Biochemist: A tryptophan stands out on the helical surface of our target, a bacterial plasmid maintenance system killer protein.

The target sequence is: MIRSIRHKALRAYWIEGRTRGLNAEWLTRSAVILDALDSAVSPEDMDIPGLRFHRLKREMADRFSVRLTGNWRVTFAWSEQDAIDIDIEDYH

The binder, a nanobody, starts as: QLQLVESGGGLVQPGGSLRLSCAASGFVLLPRTMAWVRQPHGKGLEYIATIEPVEGTTWYSDSVKGRFTISRDNAKNTLYLQMNSLKPEDTAMYYCARLRFVYGRYSIRYKGQGTQVTVSS

Predicted structure:
């Protein structure tokens, strides 16, 4: 389940249905990703074809990533059965 | 409490129209994939229409395509099914459903208690 969303605009979108502050091309894909996170009980449940699920490295080794668009990813950590600190990050 | 409450069902003659409503509470519709499903008496569930987040790409089963229209009003947090050219085979309990996408397919996460539609002369 989703416990926390760090990214403010993404949180407002998921909780309140507000689309301001998000790139319009992200809206459908991010909703699908968040729905999968909310249904997941472990990070590995996000290992879905086309999402490019992987654990991050080094100082972010407790975080995971799935692909949002070509240059952007959704990142998150995991605690018990919950996704926490969900964010949108640039690959650059 | 997450709830989906369907309304607008009833008895209608063949060729008639009905508009079903589904009020959602406890979550917002906009970023969720929603569906209408129906169950004729003594039979299994049939997915008849879906609507994707935001821009609302729709899908319809062949049995209703061209006759039924799924839509939503995000300000009212309400899902709709406009049903035109109704036939006796459309007689069923109609459910609003929130879907989830797991393991490459959609399944029902939540559905309401339903509203009965009866198409009869």
């Amino acid at each position: 389940m989703i416990r926390s969303i760090r990214h403010k605009a993404l949180r407002a979108y998921w909780i309140e249905g507000r689309t301001r502050g998000l790139n319009a091309e992200w809206l459908t894909r991010s909703a699908v990703i968040l729905d999968a996170l909310d249904s997941a009980v472990s990070p590995e449940d996000m290992d879905i074809p086309g999402l490019r699920f992987h654990r991050l490295k080094r100082e972010m080794a407790d975080r995971f990533s799935v692909r949002l668009t070509g240059n952007w990813r959704v990142t998150f950590a995991w605690s018990e059965q919950d996704a926490i600190d969900i964010d949108i990050e640039d690959y650059h | 409490q997450l709830q989906l409450v369907e309304s607008g069902g009833g008895l209608v003659q063949p060729g008639g129209s009905l508009r079903l409503s589904c009020a959602a509470s406890g979550f917002v519709l906009l970023p969720r994939t929603m569906a209408w499903v129906r169950q004729p008496h003594g039979k299994g569930l049939e997915y008849i229409a879906t609507i994707e987040p935001v821009e609302g790409t729709t899908w319809y089963s062949d049995s209703v395509k061209g006759r039924f229209t799924i839509s939503r009003d995000n300000a009212k947090n309400t899902l709709y099914l406009q049903m035109n050219s109704l036939k006796p085979e459309d007689t069923a309990m109609y459910y609003c459903a929130r879907l989830r996408f797991v393991y490459g397919r959609y399944s029902i996460r939540y559905k309401g208690q339903g509203t009965q539609v009866t198409v009869s002369s």

With each chain numbered sequentially, how do the two meet?

Structural biologist: The tryptophan is target W14, and binder P31 and R32 lie against it. Binder P53 and V54 meet the helix bearing target L27 and A31, while binder R98, F101 and R109 reach the target's acidic patch at D35 and D38. All structures and outcomes here come from computation, not from experiment.

Biochemist: What does R100N+R109L do to the binder?

Structural biologist: It is predicted to bind about as well, so the start remains the running best. Position 109 loses its salt bridge to target D38, while N100 settles against target S39. New hydrogen bonds elsewhere, to target D35 and D45, may compensate.

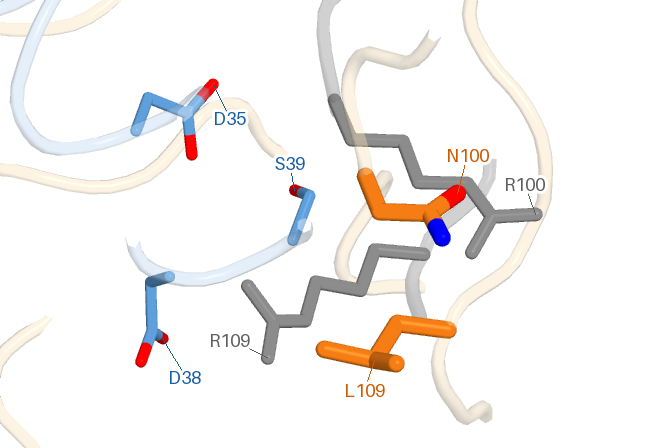
R100N+R109L near target D35, D38 and S39, with old side chains in gray, new ones in orange and target residues in blue. These views use one predicted model apiece and draw its polar contacts as dashes; only those that persist from model to model count as bonds in the text.

Biochemist: How does R32I+E52D fare?

Structural biologist: It is predicted to destabilize the complex greatly. No reliable binding arrangement emerges. R32 hydrogen-bonds to the backbone of target W14, which an isoleucine side chain cannot do, whereas E52 only grazes target T28. Either mutation could contribute.

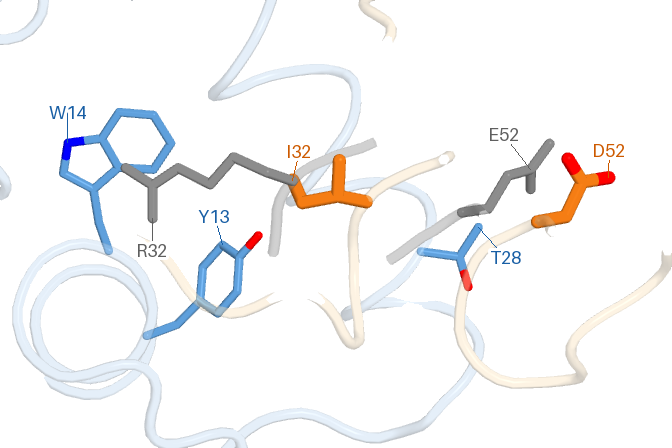
R32I+E52D with target Y13, W14 and T28.

Biochemist: And P31S+E52S?

Structural biologist: This candidate is computed to be highly unfavorable. S31 keeps proline's contacts with target Y13 and W14 and adds a hydrogen bond, but S52 has no stable partner, and binder R98 and F101 lose their bonds to target D35. Proline's rigidity may help hold the loop in shape.

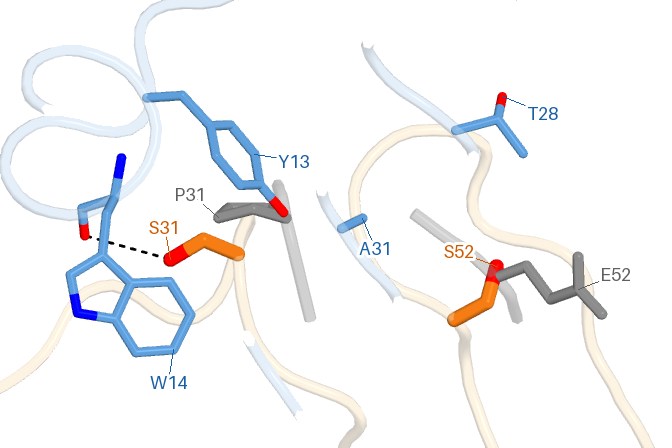
P31S+E52S with target Y13, W14, T28 and A31.

Biochemist: What about V28N+R100G?

Structural biologist: It is predicted to bind worse. N28 trades packing against target I15 for a hydrogen bond to its backbone. Despite other new hydrogen bonds, the links from binder R98 and F101 to target D35 go again, perhaps because glycine loosens their loop.

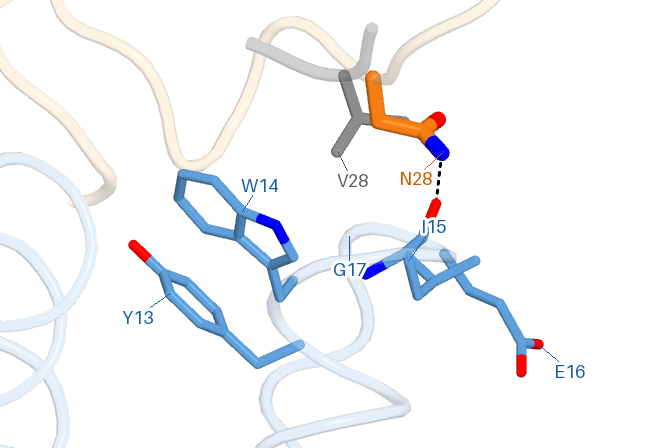
V28N beside target W14, I15 and E16.

Biochemist: What happens with P31M+L99Y?

Structural biologist: The pair is predicted to destabilize the complex. The longer M31 reaches target A31, and Y99 just brushes target S39. The binder shifts, gaining contacts with target D35, but its L30, P53 and V54 lose target G17, A31 and Y13, respectively.

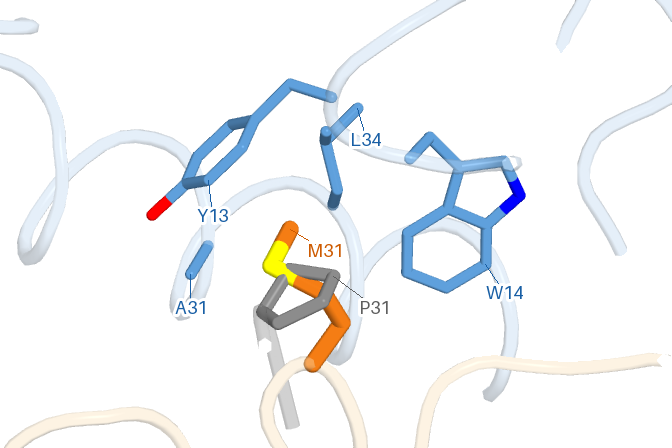
P31M with target Y13, W14, A31 and L34.

Biochemist: How about L30H+R100L?

Structural biologist: Predicted binding is far worse. The binder has no dependable placement, so I cannot describe new contacts. L30 rests on target G17, where a more polar histidine may fit poorly, though the effect of R100L cannot be separated out.

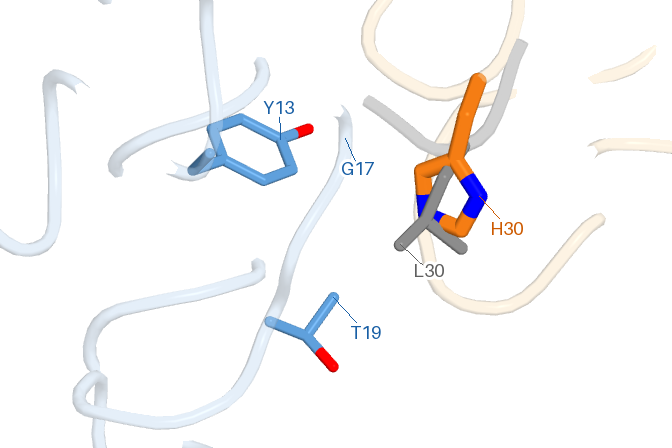
L30H near target Y13, G17 and T19.

Biochemist: And V54I+R100K?

Structural biologist: That is computed to be unfavorable. I54 touches target Y13 and L27 just as valine does, and K100, like arginine, hardly meets the target. The contacts do not explain this result.

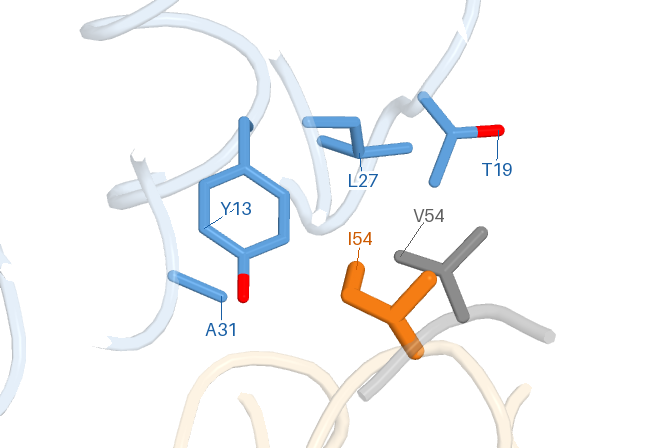
V54I with target Y13, T19, L27 and A31.

Biochemist: What does L29F+Y103R do?

Structural biologist: It is predicted to stabilize the complex and becomes the running best. Y103 only skims target D45, whereas the long, positively charged R103 forms a salt bridge with it. Position 29 has no lasting contact either way, but could act through loop shape. Binder E52 and P53 also engage target T28, and L30 gains target Y13. Some contacts go, including the hydrogen bond from binder R32 to target W14.

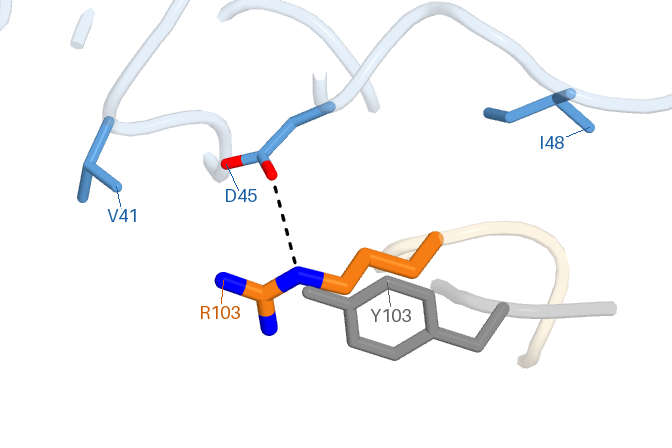
Y103R with target V41, D45 and I48.

Biochemist: On that background, what about R32W+G104I?

Structural biologist: It is predicted to bind much worse. No credible complex emerges. Tryptophan may be too bulky where R32 lies against target W14, or isoleucine may strain the loop where G104 passes target I48.

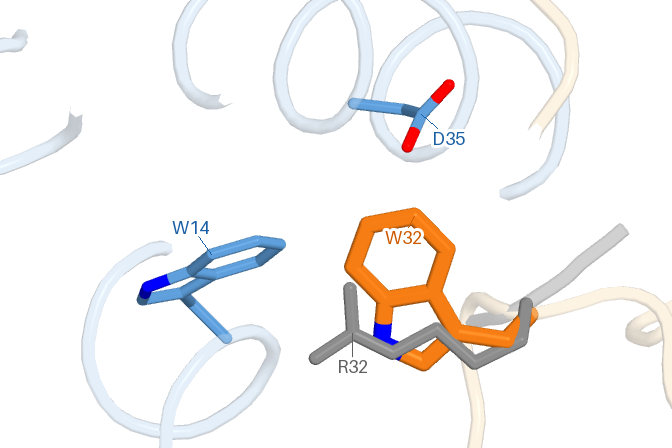
R32W near target W14 and D35.

Biochemist: And F101L?

Structural biologist: This single mutation is computed to be favorable and joins the running best. F101 leans on target V32 and I48, while L101 lies against target D35 and A36. Its backbone keeps the hydrogen bond to D35 and adds one to target S39. The smaller hydrophobic side chain probably lets the loop sit better along the helix.

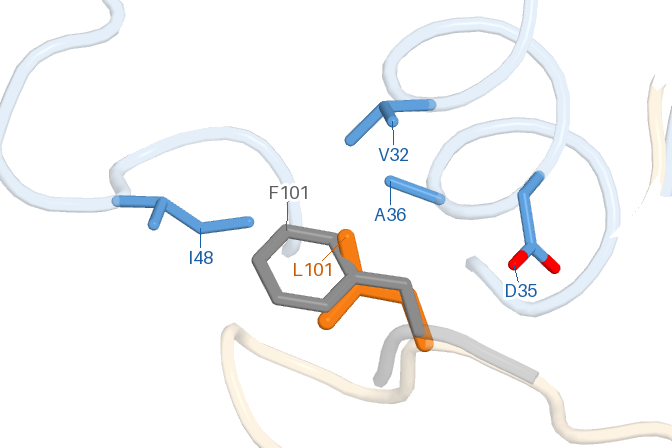
F101L with target V32, D35, A36 and I48.

Biochemist: How does V54A+R100S compare?

Structural biologist: It is predicted to bind better, so both mutations are carried forward. A54 gives up firm contact with target L27, S100 stays at the fringe of target D35 and S39, and binder L101 loses its packing against D35. Smaller side chains might relieve crowding, but the contacts show no clear cause.

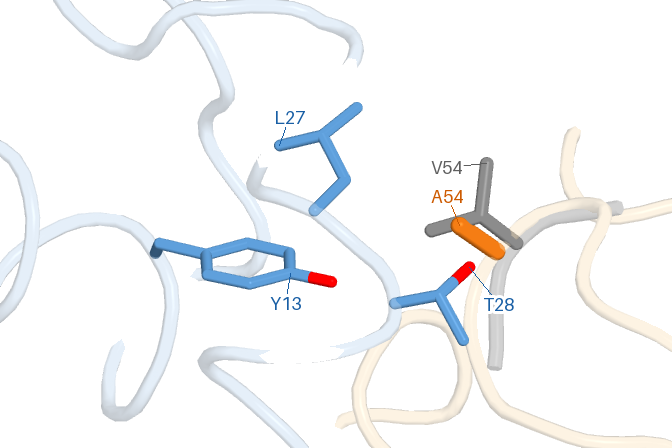
V54A beside target Y13, L27 and T28.

Biochemist: What about P53E?

Structural biologist: It is predicted to destabilize the complex severely. P53 nestles against target T28, A31 and V32, with a backbone hydrogen bond to T28. With glutamate there is no trustworthy placement, plausibly because a flexible, charged side chain suits this largely nonpolar patch poorly.

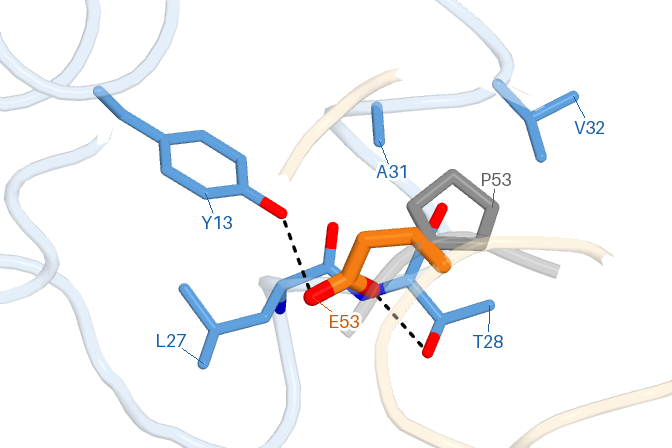
P53E with target T28, A31 and V32.

Biochemist: And L101D+V102A?

Structural biologist: The pair is computed to be strongly unfavorable. D101 makes backbone hydrogen bonds to target D35 and S39 but lacks leucine's packing against target A36, and its negative charge may repel D35. Position 102 only brushes S39 in either form.

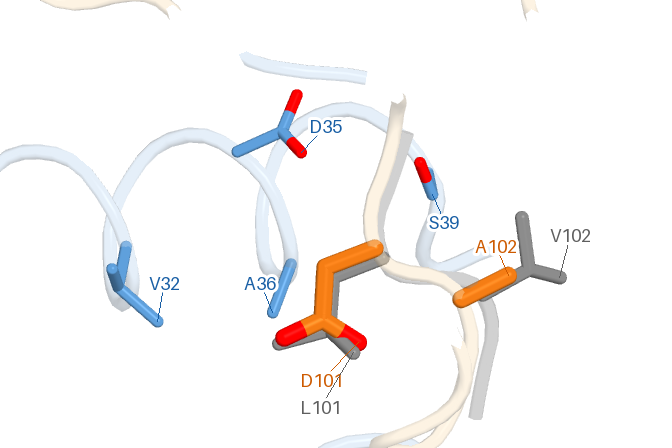
L101D+V102A with target V32, D35, A36 and S39.

Biochemist: What comes of L30W+P53Y?

Structural biologist: This candidate is predicted to bind far worse. Its position on the target is uncertain. L30 fits against target Y13 and G17, and P53 against the helix around target A31, so large aromatic rings may overfill either spot.

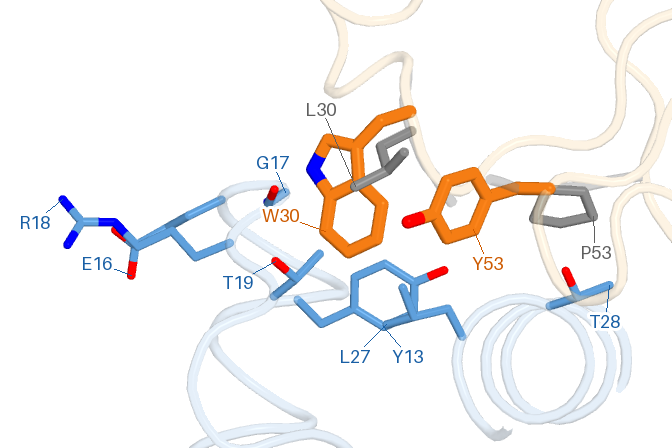
L30W+P53Y laid onto the earlier design's pose, near target Y13, G17, L27 and T28.

Biochemist: How about V28A+S100H?

Structural biologist: Predicted binding is essentially unchanged, and the running best stands. A28 still touches target E16. H100 gains a hydrogen bond to target S39, and binder R32 regains one to the backbone of target W14, without evident benefit.

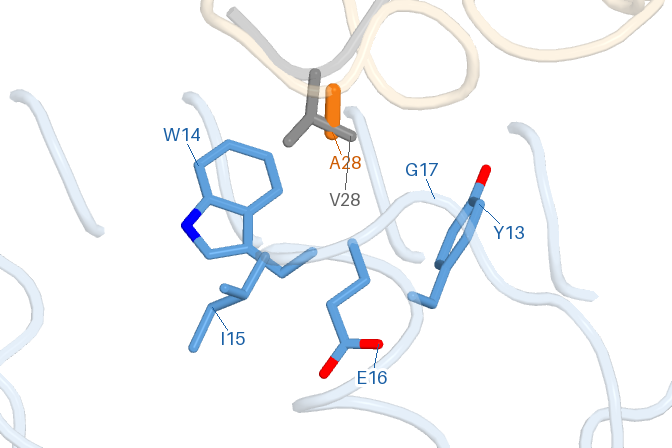
V28A near target W14, I15 and E16.

Biochemist: What does L99Y do by itself?

Structural biologist: It is computed to be very unfavorable. Both side chains hardly reach target D35, and binder L101 even gains contact with target I48, so the contacts leave this unexplained. Tyrosine might disturb the binder's own loop packing.

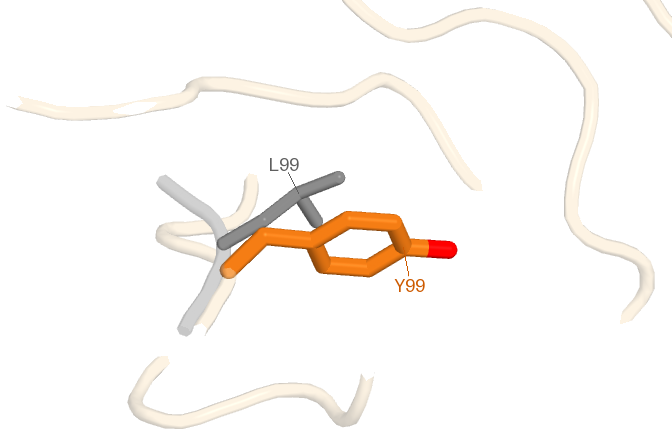
L99Y, with no target residue close enough to be drawn.

Biochemist: And V28S?

Structural biologist: It is computed to be roughly neutral and is not kept. S28 holds on to target E16, and both it and binder R32 gain hydrogen bonds to the backbone of target W14. Such bonds may do little more than replace those made with water.

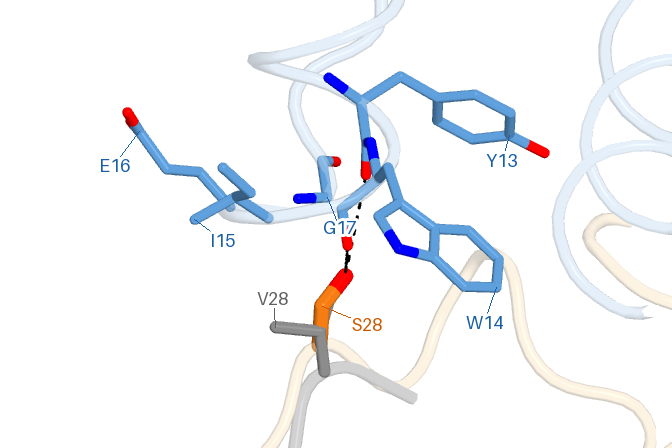
V28S beside target W14, I15 and E16.

Biochemist: What about L30I+R103E?

Structural biologist: It is predicted to bind worse. I30, branched closer to its backbone, only grazes target Y13 and G17. E103 loses contact with target D45, as expected of like charges. Either loss could matter.

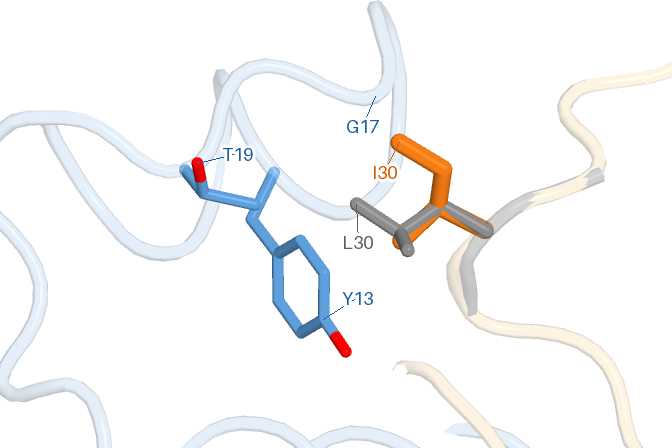
L30I with target Y13, G17 and T19.

Biochemist: Which candidate is best overall?

Structural biologist: The one carrying L29F+V54A+R100S+F101L+Y103R, which is predicted to bind far better than the start, with a confidently modelled interface.

Its sequence is: QLQLVESGGGLVQPGGSLRLSCAASGFVFLPRTMAWVRQPHGKGLEYIATIEPAEGTTWYSDSVKGRFTISRDNAKNTLYLQMNSLKPEDTAMYYCARLSLVRGRYSIRYKGQGTQVTVSS

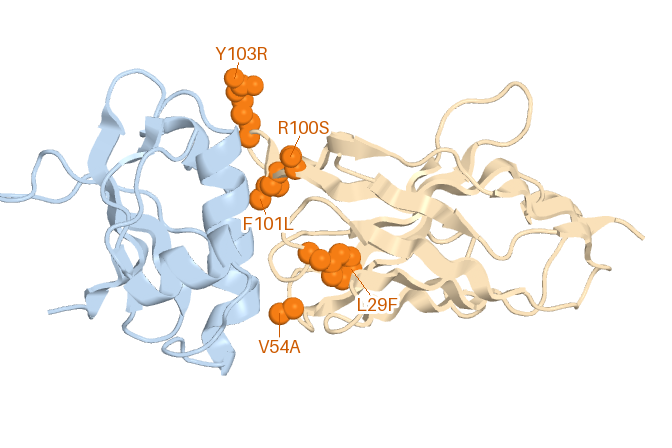
The whole final complex, with the target in pale blue, the binder in pale orange and side chains that differ from the start as orange spheres.

Biochemist: So what does this target want from a binder?

Structural biologist: The predictions favor three areas of contact. Around target Y13, W14 and G17, they favor leucine, proline and arginine at binder positions 30 to 32, though the evidence comes from paired mutations. Against target T28, A31 and V32, they favor a compact proline at 53, with E52 alongside. Toward the target's acidic residues, they favor leucine at 101, lying on target A36 with its backbone bonded to D35, and arginine at 103, facing target D45.

Binder position 28 tolerates valine, alanine or serine, and small residues at 54 and 100 are favored as a pair. The predictions argue against acidic side chains at 53, 101 and 103, and against large aromatics at 30, 32, 53 and 99, although only P53E and L99Y isolate such a penalty. Extra hydrogen bonds alone are no sign of better predicted binding.